# Substitutions in a nanobody directed at the ATP synthase epsilon chain

An arginine flanked by glutamates stands out on a helical stretch of the ATP synthase epsilon chain from Aquifex aeolicus, the protein that served here as the target for a nanobody (VHH). All structures were modelled, and each effect was inferred by comparing predicted interfaces, so nothing was measured.

Target sequence: MIQVEIVSPQGMVYSGEVESVNVPTVEGEVGILENHMYLMTLLKPGLVYFNGDDKNGIAVTYGVLDVTPQKVLILAEEAYEVGKLPPASKLKEEFEEAVKKMATAQTMEELKEWEKEAEKARTLLELVEKYR

Starting nanobody sequence: EVQLVESGGGLVQPGGSLRLSCAASGFIPFIDSMGWFRQAPGQEREFVALINSRSGRTDYSDSARGRFTISRDNAKNTVYLQMNSLKPEDTGVYFCAATYLPSTRDEEFYFYWGQGTQVTVSS

Here is the predicted structure of the unmutated complex.
């Protein structure tokens, strides 16, 4: 069994022991099993799911995955139980605003920041469609 | 702003063929899939087909599978629906639509819509 914690600025979203956890990262989806040693990497928006059950889980946005022998810690800027995802209409508005801001970006840094917002909103829209 | 313009509709006899086109213009780098919906008189709009612009994967409704083929010309930002073996029940207005999702049949997640093109199949 692996101890998993998912934390956002709003508090602890998940705490439990599981056989496996799959985490969306910048290096791709990472599966963590018992005996996994140390790993630290960045999250991408997507679904954290447990025991191979990708029909339930916790949606996360950007953040950090920190794996130690003691636990798997997921620090996310936003995290949602799949039943509490934002409405599709809100996510559509966020996506369209981000795309509009990309079109008028004046620096590469500004463009990349709005690209991240667009990808976040699109990914959450995918999850809303899947779990509605 | 994304705009979708359909063409190619018309009157055709049963068993005939039509090819619909949907030209996309505007800023579309995040449109992931485009597809077709149709609406017969007095009925709700229904999914017909989609194609993912990045992977080329397609999906078809049961009524379209085997008779209709969706394709894309990425250089022209144009999606086509080849409709063969047309039947009177295929009559309706055909709408092109675009989504940010890789695949969905649910019109709620299509955010851009064309004006529609009429297809009439009758003797």
């Amino acid at each position: 069994m692996i101890q998993v914690e998912i934390v956002s600025p709003q508090g602890m979203v998940y705490s439990g022991e599981v056989e496996s956890v799959n985490v969306p990262t910048v290096e791709g989806e990472v599966g963590i099993l018992e005996n996994h040693m140390y790993l630290m990497t960045l999250l991408k928006p997507g679904l954290v799911y447990f025991n191979g059950d990708d029909k339930n889980g916790i949606a996360v946005t950007y953040g950090v995955l920190d794996v130690t022998p003691q636990k798997v810690l997921i620090l996310a800027e936003e995290a949602y139980e799949v039943g509490k995802l934002p409405p599709a209409s809100k996510l559509k508005e966020e996506f369209e605003e981000a795309v509009k801001k990309m079109a008028t970006a004046q620096t590469m840094e500004e463009l990349k920041e709005w690209e991240k917002e667009a990808e976040k909103a699109r990914t959450l829209l995918e999850l809303v469609e899947k779990y509605r | 702003e994304v705009q979708l313009v359909e063409s190619g509709g018309g009157l055709v006899q049963p068993g005939g063929s039509l090819r619909l086109s949907c030209a996309a213009s505007g800023f579309i780098p995040f449109i992931d899939s485009m597809g077709w919906f149709r609406q017969a008189p007095g009925q709700e709009r229904e999914f017909v087909a989609l194609i993912n612009s990045r992977s080329g994967r397609t999906d078809y409704s049961d009524s379209a599978r085997g008779r209709f083929t969706i394709s894309r010309d990425n250089a022209k930002n144009t999606v086509y629906l080849q409709m063969n073996s047309l039947k009177p029940e295929d009559t309706g207005v055909y709408f092109c639509a675009a989504t940010y999702l890789p695949s969905t049949r649910d019109e709620e997640f299509y955010f851009y819509w064309g004006q529609g093109t009429q297809v009439t199949v009758s003797s």

Residues were numbered sequentially along each chain, without an antibody numbering scheme. Every substitution was made in the nanobody, and each design was built from and compared with the working design, meaning the best one up to that point.

## Design 1: Y100W

Y100W replaced a tyrosine in CDR3 with the larger tryptophan. The starting nanobody could not be placed reliably on the target, so Y100 had no assignable contacts. Predicted affinity probably fell, and the substitution was dropped. The variant also lacked a dependable pose, leaving no structural explanation.

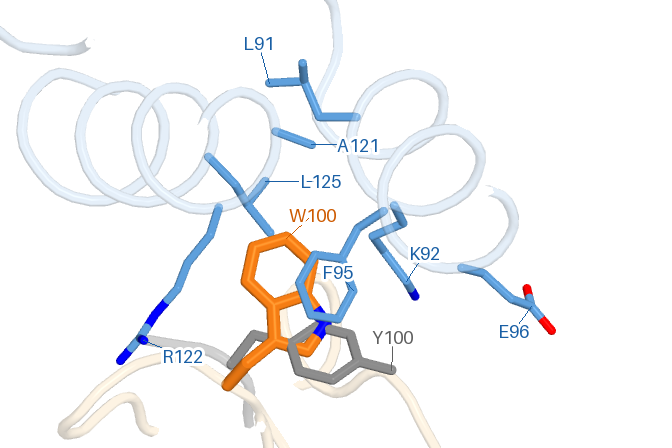
Y100W is shown with the old side chain in gray, the new one in orange and target residues, including F95, E96, R122 and L125, in blue. These views use one predicted model apiece and draw its polar contacts as dashes; the description keeps to bonds found in a majority of the models.

## Design 2: F111Y

F111Y added a hydroxyl to a CDR3 phenylalanine whose partners in the starting design were unknown. This design probably scored below the starting sequence and was not kept. Its placement remained uncertain, so the surroundings of the more polar ring could not be established.

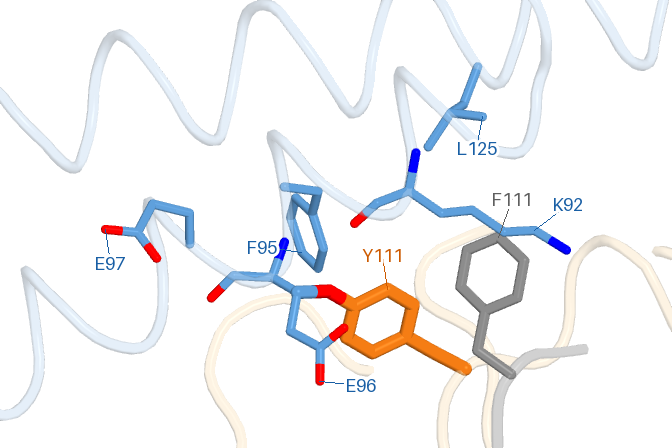
F111Y is shown with target residues K92, F95, E96, E97 and L125.

## Design 3: D106S

D106S exchanged a CDR3 aspartate, also without defined contacts, for a small neutral serine. Computed binding probably went down, and D106 stayed. Removing the negative charge produced no trustworthy pose from which to infer a cause.

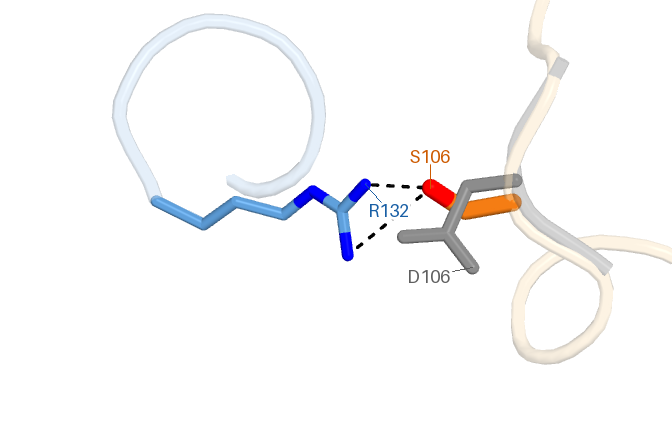
D106S is shown beside target residue R132.

## Design 4: Y100M

Y100M put a flexible methionine in place of the CDR3 tyrosine, whose contacts were still undefined. The change was predicted to impair binding, though with some doubt, and was discarded. The binding geometry again went unresolved. Neither a larger ring nor a nonaromatic chain appeared to improve on tyrosine.

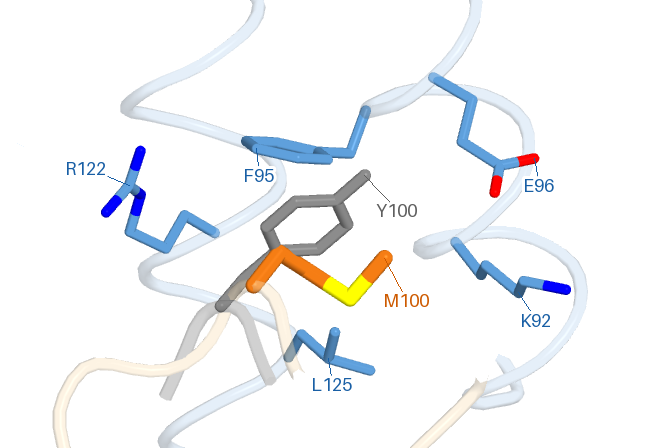
Y100M is shown with target residues K92, F95, E96, R122 and L125.

## Design 5: E108Q

E108Q converted a CDR3 glutamate with no assignable partner into its neutral amide. Predicted affinity fell, and the starting sequence remained the working design. The two side chains are similar in shape, so the lost charge may have mattered, but there was no reliable complex to support that reading.

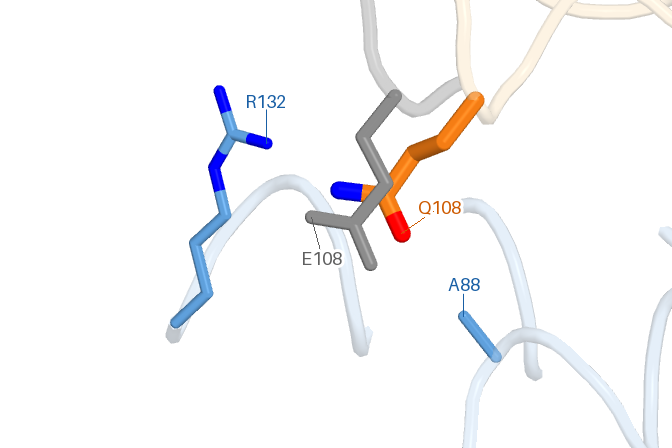
E108Q is shown with target residues A88 and R132.

## Design 6: P29F and S33T

Two CDR1 substitutions were made together: P29F replaced proline with an aromatic residue, and S33T added a methyl group to serine. Neither original residue had defined contacts. Computed binding went up greatly, and the pair was carried forward in a new working design.

Neither F29 nor T33 touched the target consistently in this model, so their direct contacts did not explain the gain. Releasing the backbone restriction of proline might have reshaped CDR1, but the effects of the two substitutions could not be separated.

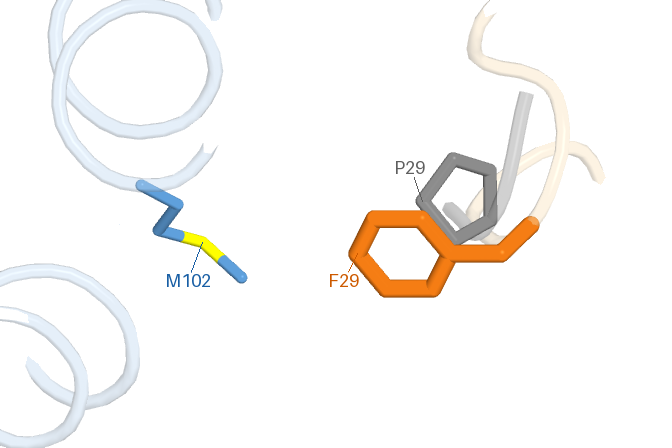
P29F is shown with target residue M102.

## Design 7: P102S

P102S replaced a CDR3 proline that rested against target E126. Predicted affinity rose sharply, and this became the working design.

S102 formed hydrogen bonds to target E126 through both its backbone and its side chain. Proline has neither a backbone NH nor a hydroxyl to offer a carboxylate, so the gain plausibly came from supplying hydrogen bond donors beside an acidic residue.

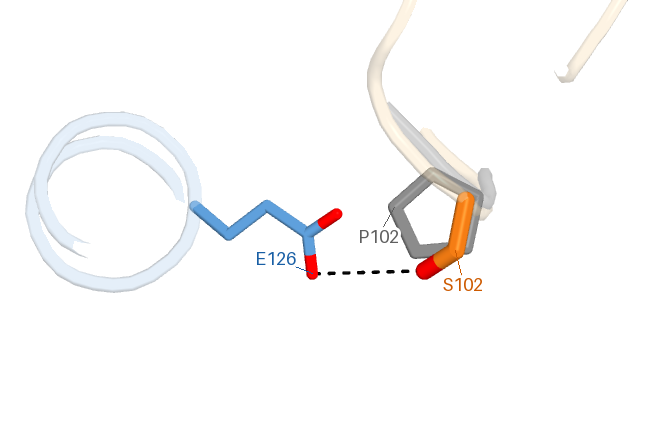
P102S is shown beside target residue E126.

## Design 8: S55D

S55D introduced a negative charge at a CDR2 serine that had no persistent contact with the target. Computed binding was essentially unchanged, and S55 was retained.

D55 likewise found no steady partner. Elsewhere, nanobody E108 gained a salt bridge to target R132, while nanobody D106 and F109 lost their packing against target R132 and A88, respectively. Position 55 probably tolerated the charge because it lay outside the contact surface.

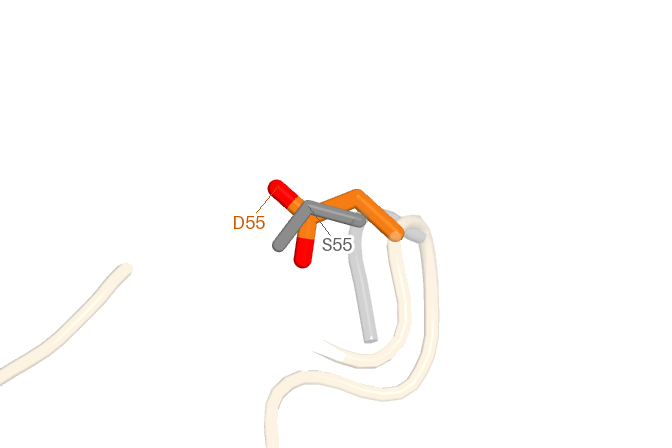
S55D is shown with no target residue near enough to be drawn.

## Design 9: F27W and T104N

F27W enlarged a CDR1 ring that lay against target V99 and A103. In the same design, T104N replaced a CDR3 threonine that both packed against and hydrogen bonded to target E129. The pair scored far below the working design and was rejected.

The nanobody no longer had a dependable pose. An oversized ring, a disturbed contact with target E129 or both could have been responsible, and this comparison alone could not distinguish them.

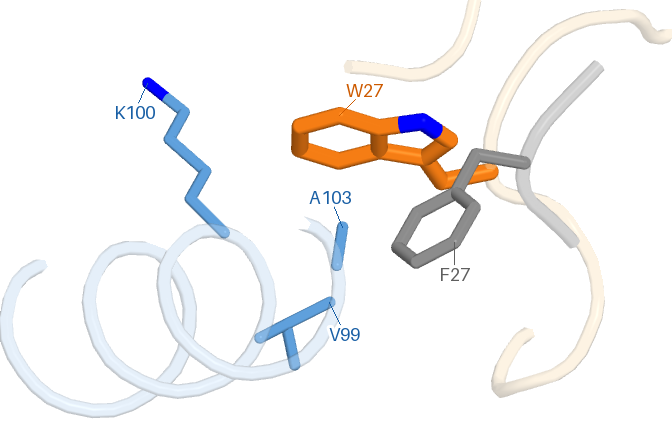
F27W is shown with target residues V99, K100 and A103.

## Design 10: T104R

T104R placed a long, positively charged side chain where threonine had hydrogen bonded to target E129 and nestled against it. The substitution was predicted to impair binding severely, so T104 stayed.

No reliable placement emerged for the variant. Although arginine can pair with glutamate, complementary charge was evidently insufficient here, perhaps because the loop lay too close to the target helix to accommodate so long a residue.

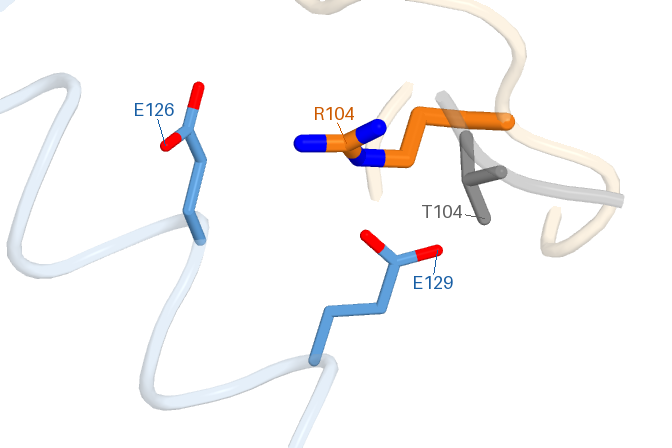
T104R is shown with target residues E126 and E129.

## Design 11: T104N

T104N, now on its own, exchanged the threonine contacting target E129 for another small polar residue. Predicted affinity fell steeply, and the design was set aside.

The pose was again undefined. Asparagine can donate hydrogen bonds, but like arginine it lacks the compact, branched arrangement of hydroxyl and methyl that presumably suited this site. T104N was thus sufficient to produce a large loss like that of design 9, leaving the effect of F27W unknown.

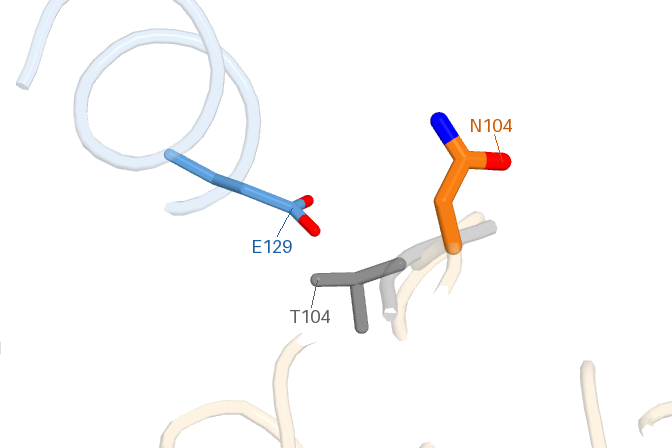
T104N is shown beside target residue E129.

## Design 12: F30I

F30I substituted a branched aliphatic residue for a CDR1 phenylalanine that packed against target F95 and V99. Computed binding went down, and F30 was kept.

I30 reached the same target residues, but nanobody F27 lost contact with target A103. A new backbone hydrogen bond between nanobody Y100 and target R122, and a salt bridge between nanobody E108 and target R132, did not compensate. The broad aromatic ring probably covered this hydrophobic patch better and may have helped position the rest of CDR1.

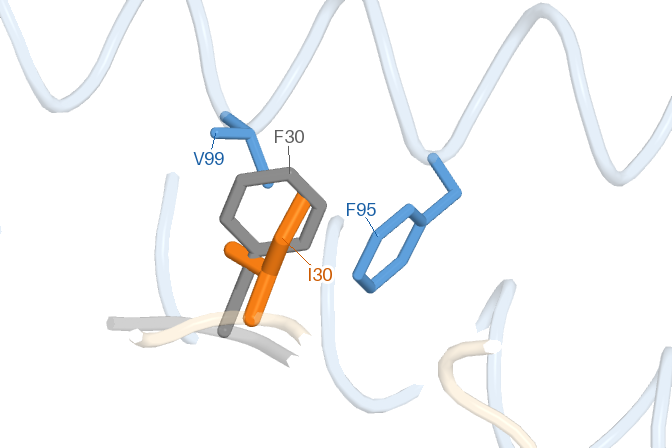
F30I is shown with target residues F95 and V99.

## Design 13: F29V

F29V shortened a CDR1 side chain that, in the current working design, lay against target V99 and M102. The variant scored below the working design and was not adopted.

V29 made no consistent target contact. Packing was also lost between nanobody F30 and target F95, nanobody Y100 and target L125, and nanobody D106 and target R132, although nanobody E108 gained a salt bridge to that arginine. Valine seemed too short to reach the helix, and its introduction may have loosened the wider interface.

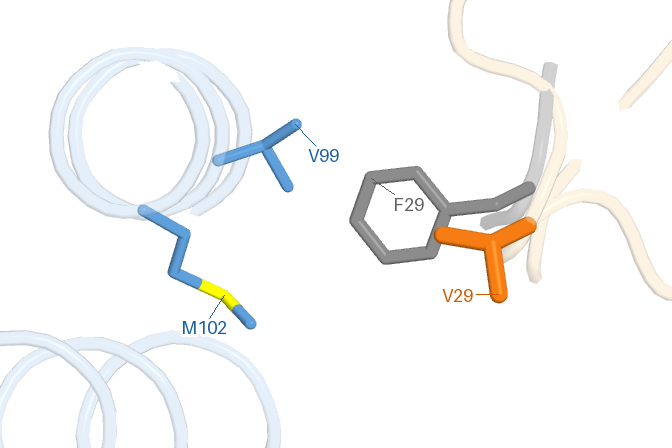
F29V is shown with target residues V99 and M102.

## Design 14: S102R

S102R introduced arginine at the CDR3 serine whose backbone and hydroxyl both hydrogen bonded to target E126. Predicted affinity rose slightly, and R102 entered the working design.

R102 preserved the backbone hydrogen bond, packed against target E126 and formed salt bridges with target E119 and E126. It also approached the positively charged target R122, and that repulsion may have limited the benefit. Elsewhere, nanobody Y100 gained a hydrogen bond to target E96, nanobody D106 came near the similarly charged target E129, and nanobody F109 lost contact with target A88.

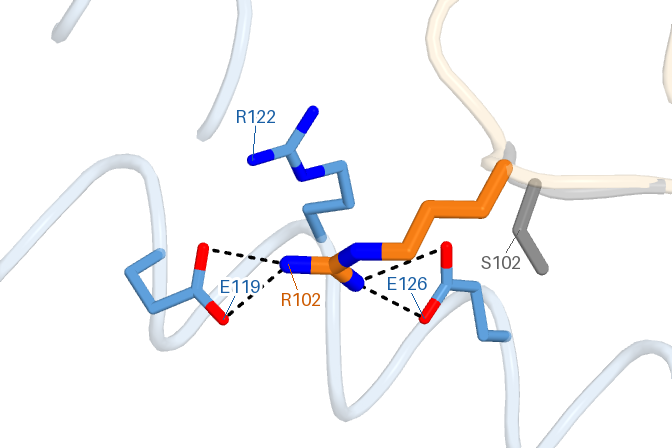
S102R is shown with target residues E119, R122 and E126.

## Design 15: D32Q and F109H

D32Q neutralized a CDR1 aspartate that formed a salt bridge with target R122. It was combined with F109H, which changed a CDR3 phenylalanine seated against target L125, V128, E129 and R132. Computed binding went down sharply, and neither change was kept.

The nanobody adopted a different pose, in which Q32 only grazed target P9 and H109 lay against target M12. Removing an ion pair and a broad hydrophobic contact together probably destabilized the previous arrangement, although the share of each substitution was unresolved.

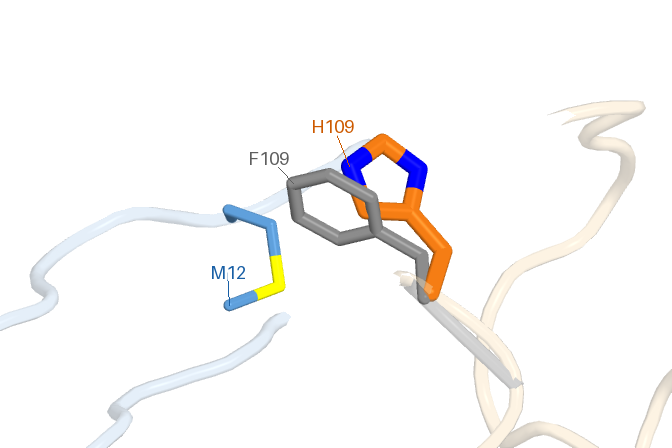
F109H is shown with target residue M12, with the previous nanobody superimposed on the new pose.

## Design 16: F111Y

F111Y was made in the current background, where the CDR3 phenylalanine packed against target K92 and L125. The added hydroxyl was predicted to impair binding, and F111 remained.

Y111 retained both packing partners, so its own contacts did not explain the decline. Nanobody Y100, however, lost its hydrogen bond to target E96, while nanobody D106 was no longer close to target E129. A small shift to accommodate the hydroxyl might have cost more than the eased repulsion returned. The direction agreed with the less certain result of design 2.

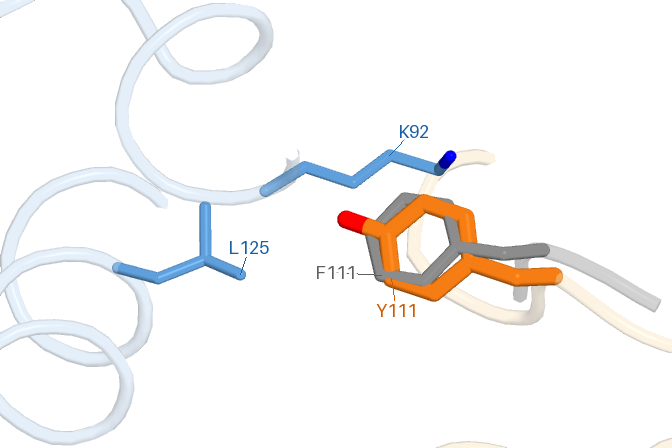
F111Y is shown with target residues K92 and L125.

## Design 17: F30L and D106S

F30L removed the CDR1 ring that contacted target F95 and V99. Alongside it, D106S removed a CDR3 carboxylate that formed a salt bridge with target R132 but also lay near target E129. Predicted affinity fell by a wide margin, and the working design was unchanged.

L30 packed against target M102 instead, and S106 made a hydrogen bond to target R132 in place of the salt bridge. Nanobody F29 lost target V99, and nanobody Y100 lost both its packing and its hydrogen bond with target E96. New backbone hydrogen bonds joined nanobody E108 and Y110 to target K92, and nanobody F109 regained target A88. The pattern suggested a shift into a poorer fit, which could not be assigned to either substitution alone.

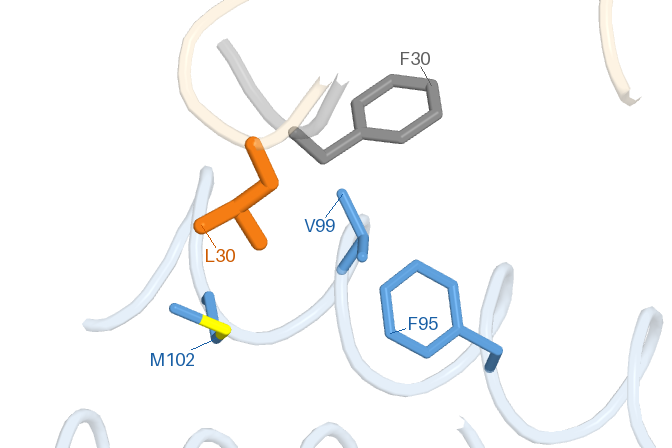
F30L is shown with target residues F95, V99 and M102.

## Design 18: R102D and F109S

R102D reversed the charge of the CDR3 residue paired with target E119 and E126, while F109S removed the ring lying against target L125, V128, E129 and R132. This design scored far below the working design and was discarded.

No dependable pose remained. Repulsion between aspartate and the target glutamates, and the loss of hydrophobic packing, were both plausible causes, but neither was tested separately.

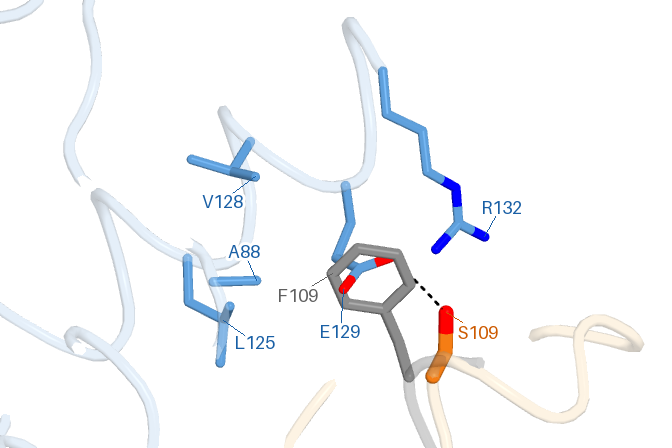
F109S is shown with target residues A88, L125, V128, E129 and R132.

## The final design: P29F, S33T and P102R

Design 14 was the best overall. It carried P29F, S33T and P102R, the last reached by way of serine. Its predicted affinity was far above that of the starting nanobody, and its interface was modelled with confidence.

Final nanobody sequence: EVQLVESGGGLVQPGGSLRLSCAASGFIFFIDTMGWFRQAPGQEREFVALINSRSGRTDYSDSARGRFTISRDNAKNTVYLQMNSLKPEDTGVYFCAATYLRSTRDEEFYFYWGQGTQVTVSS

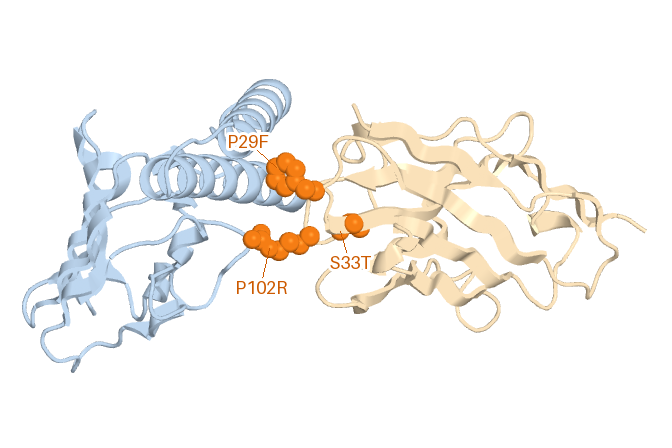
The whole final complex is shown with the target in pale blue, the nanobody in pale orange and the side chains that differ from the start as orange spheres.

## What the predictions favored

The predictions favored aromatic coverage of the target's hydrophobic helical surface. In CDR1, F27, F29 and F30 together covered target F95, V99 and A103. In CDR3, Y100, L101, F109 and F111 gathered around target L125, while nanobody Y100 and Y112 hydrogen bonded to target E96. Phenylalanine was preferred over valine at nanobody position 29, isoleucine at 30 and tyrosine at 111.

The charged part of the site appeared to need partners matched in shape as well as charge. Nanobody position 102 did best with a backbone NH and a donor side chain for target E126, with arginine slightly ahead of serine and serine far ahead of proline. Position 104 strongly favored threonine opposite target E129. Nanobody D32 and D106 paired with target R122 and R132, respectively, although their importance in this pose, like that of nanobody F109, was tested only through paired substitutions.

On these predictions, a binder for this surface should keep the aromatic residues, the compact T104, a hydrogen bond donor at 102 and the aspartates facing the target arginines. It should avoid smaller aliphatic residues at 29 and 30, proline and probably acidic residues at 102, asparagine or arginine at 104, tyrosine at 111 and probably polar replacements at 109.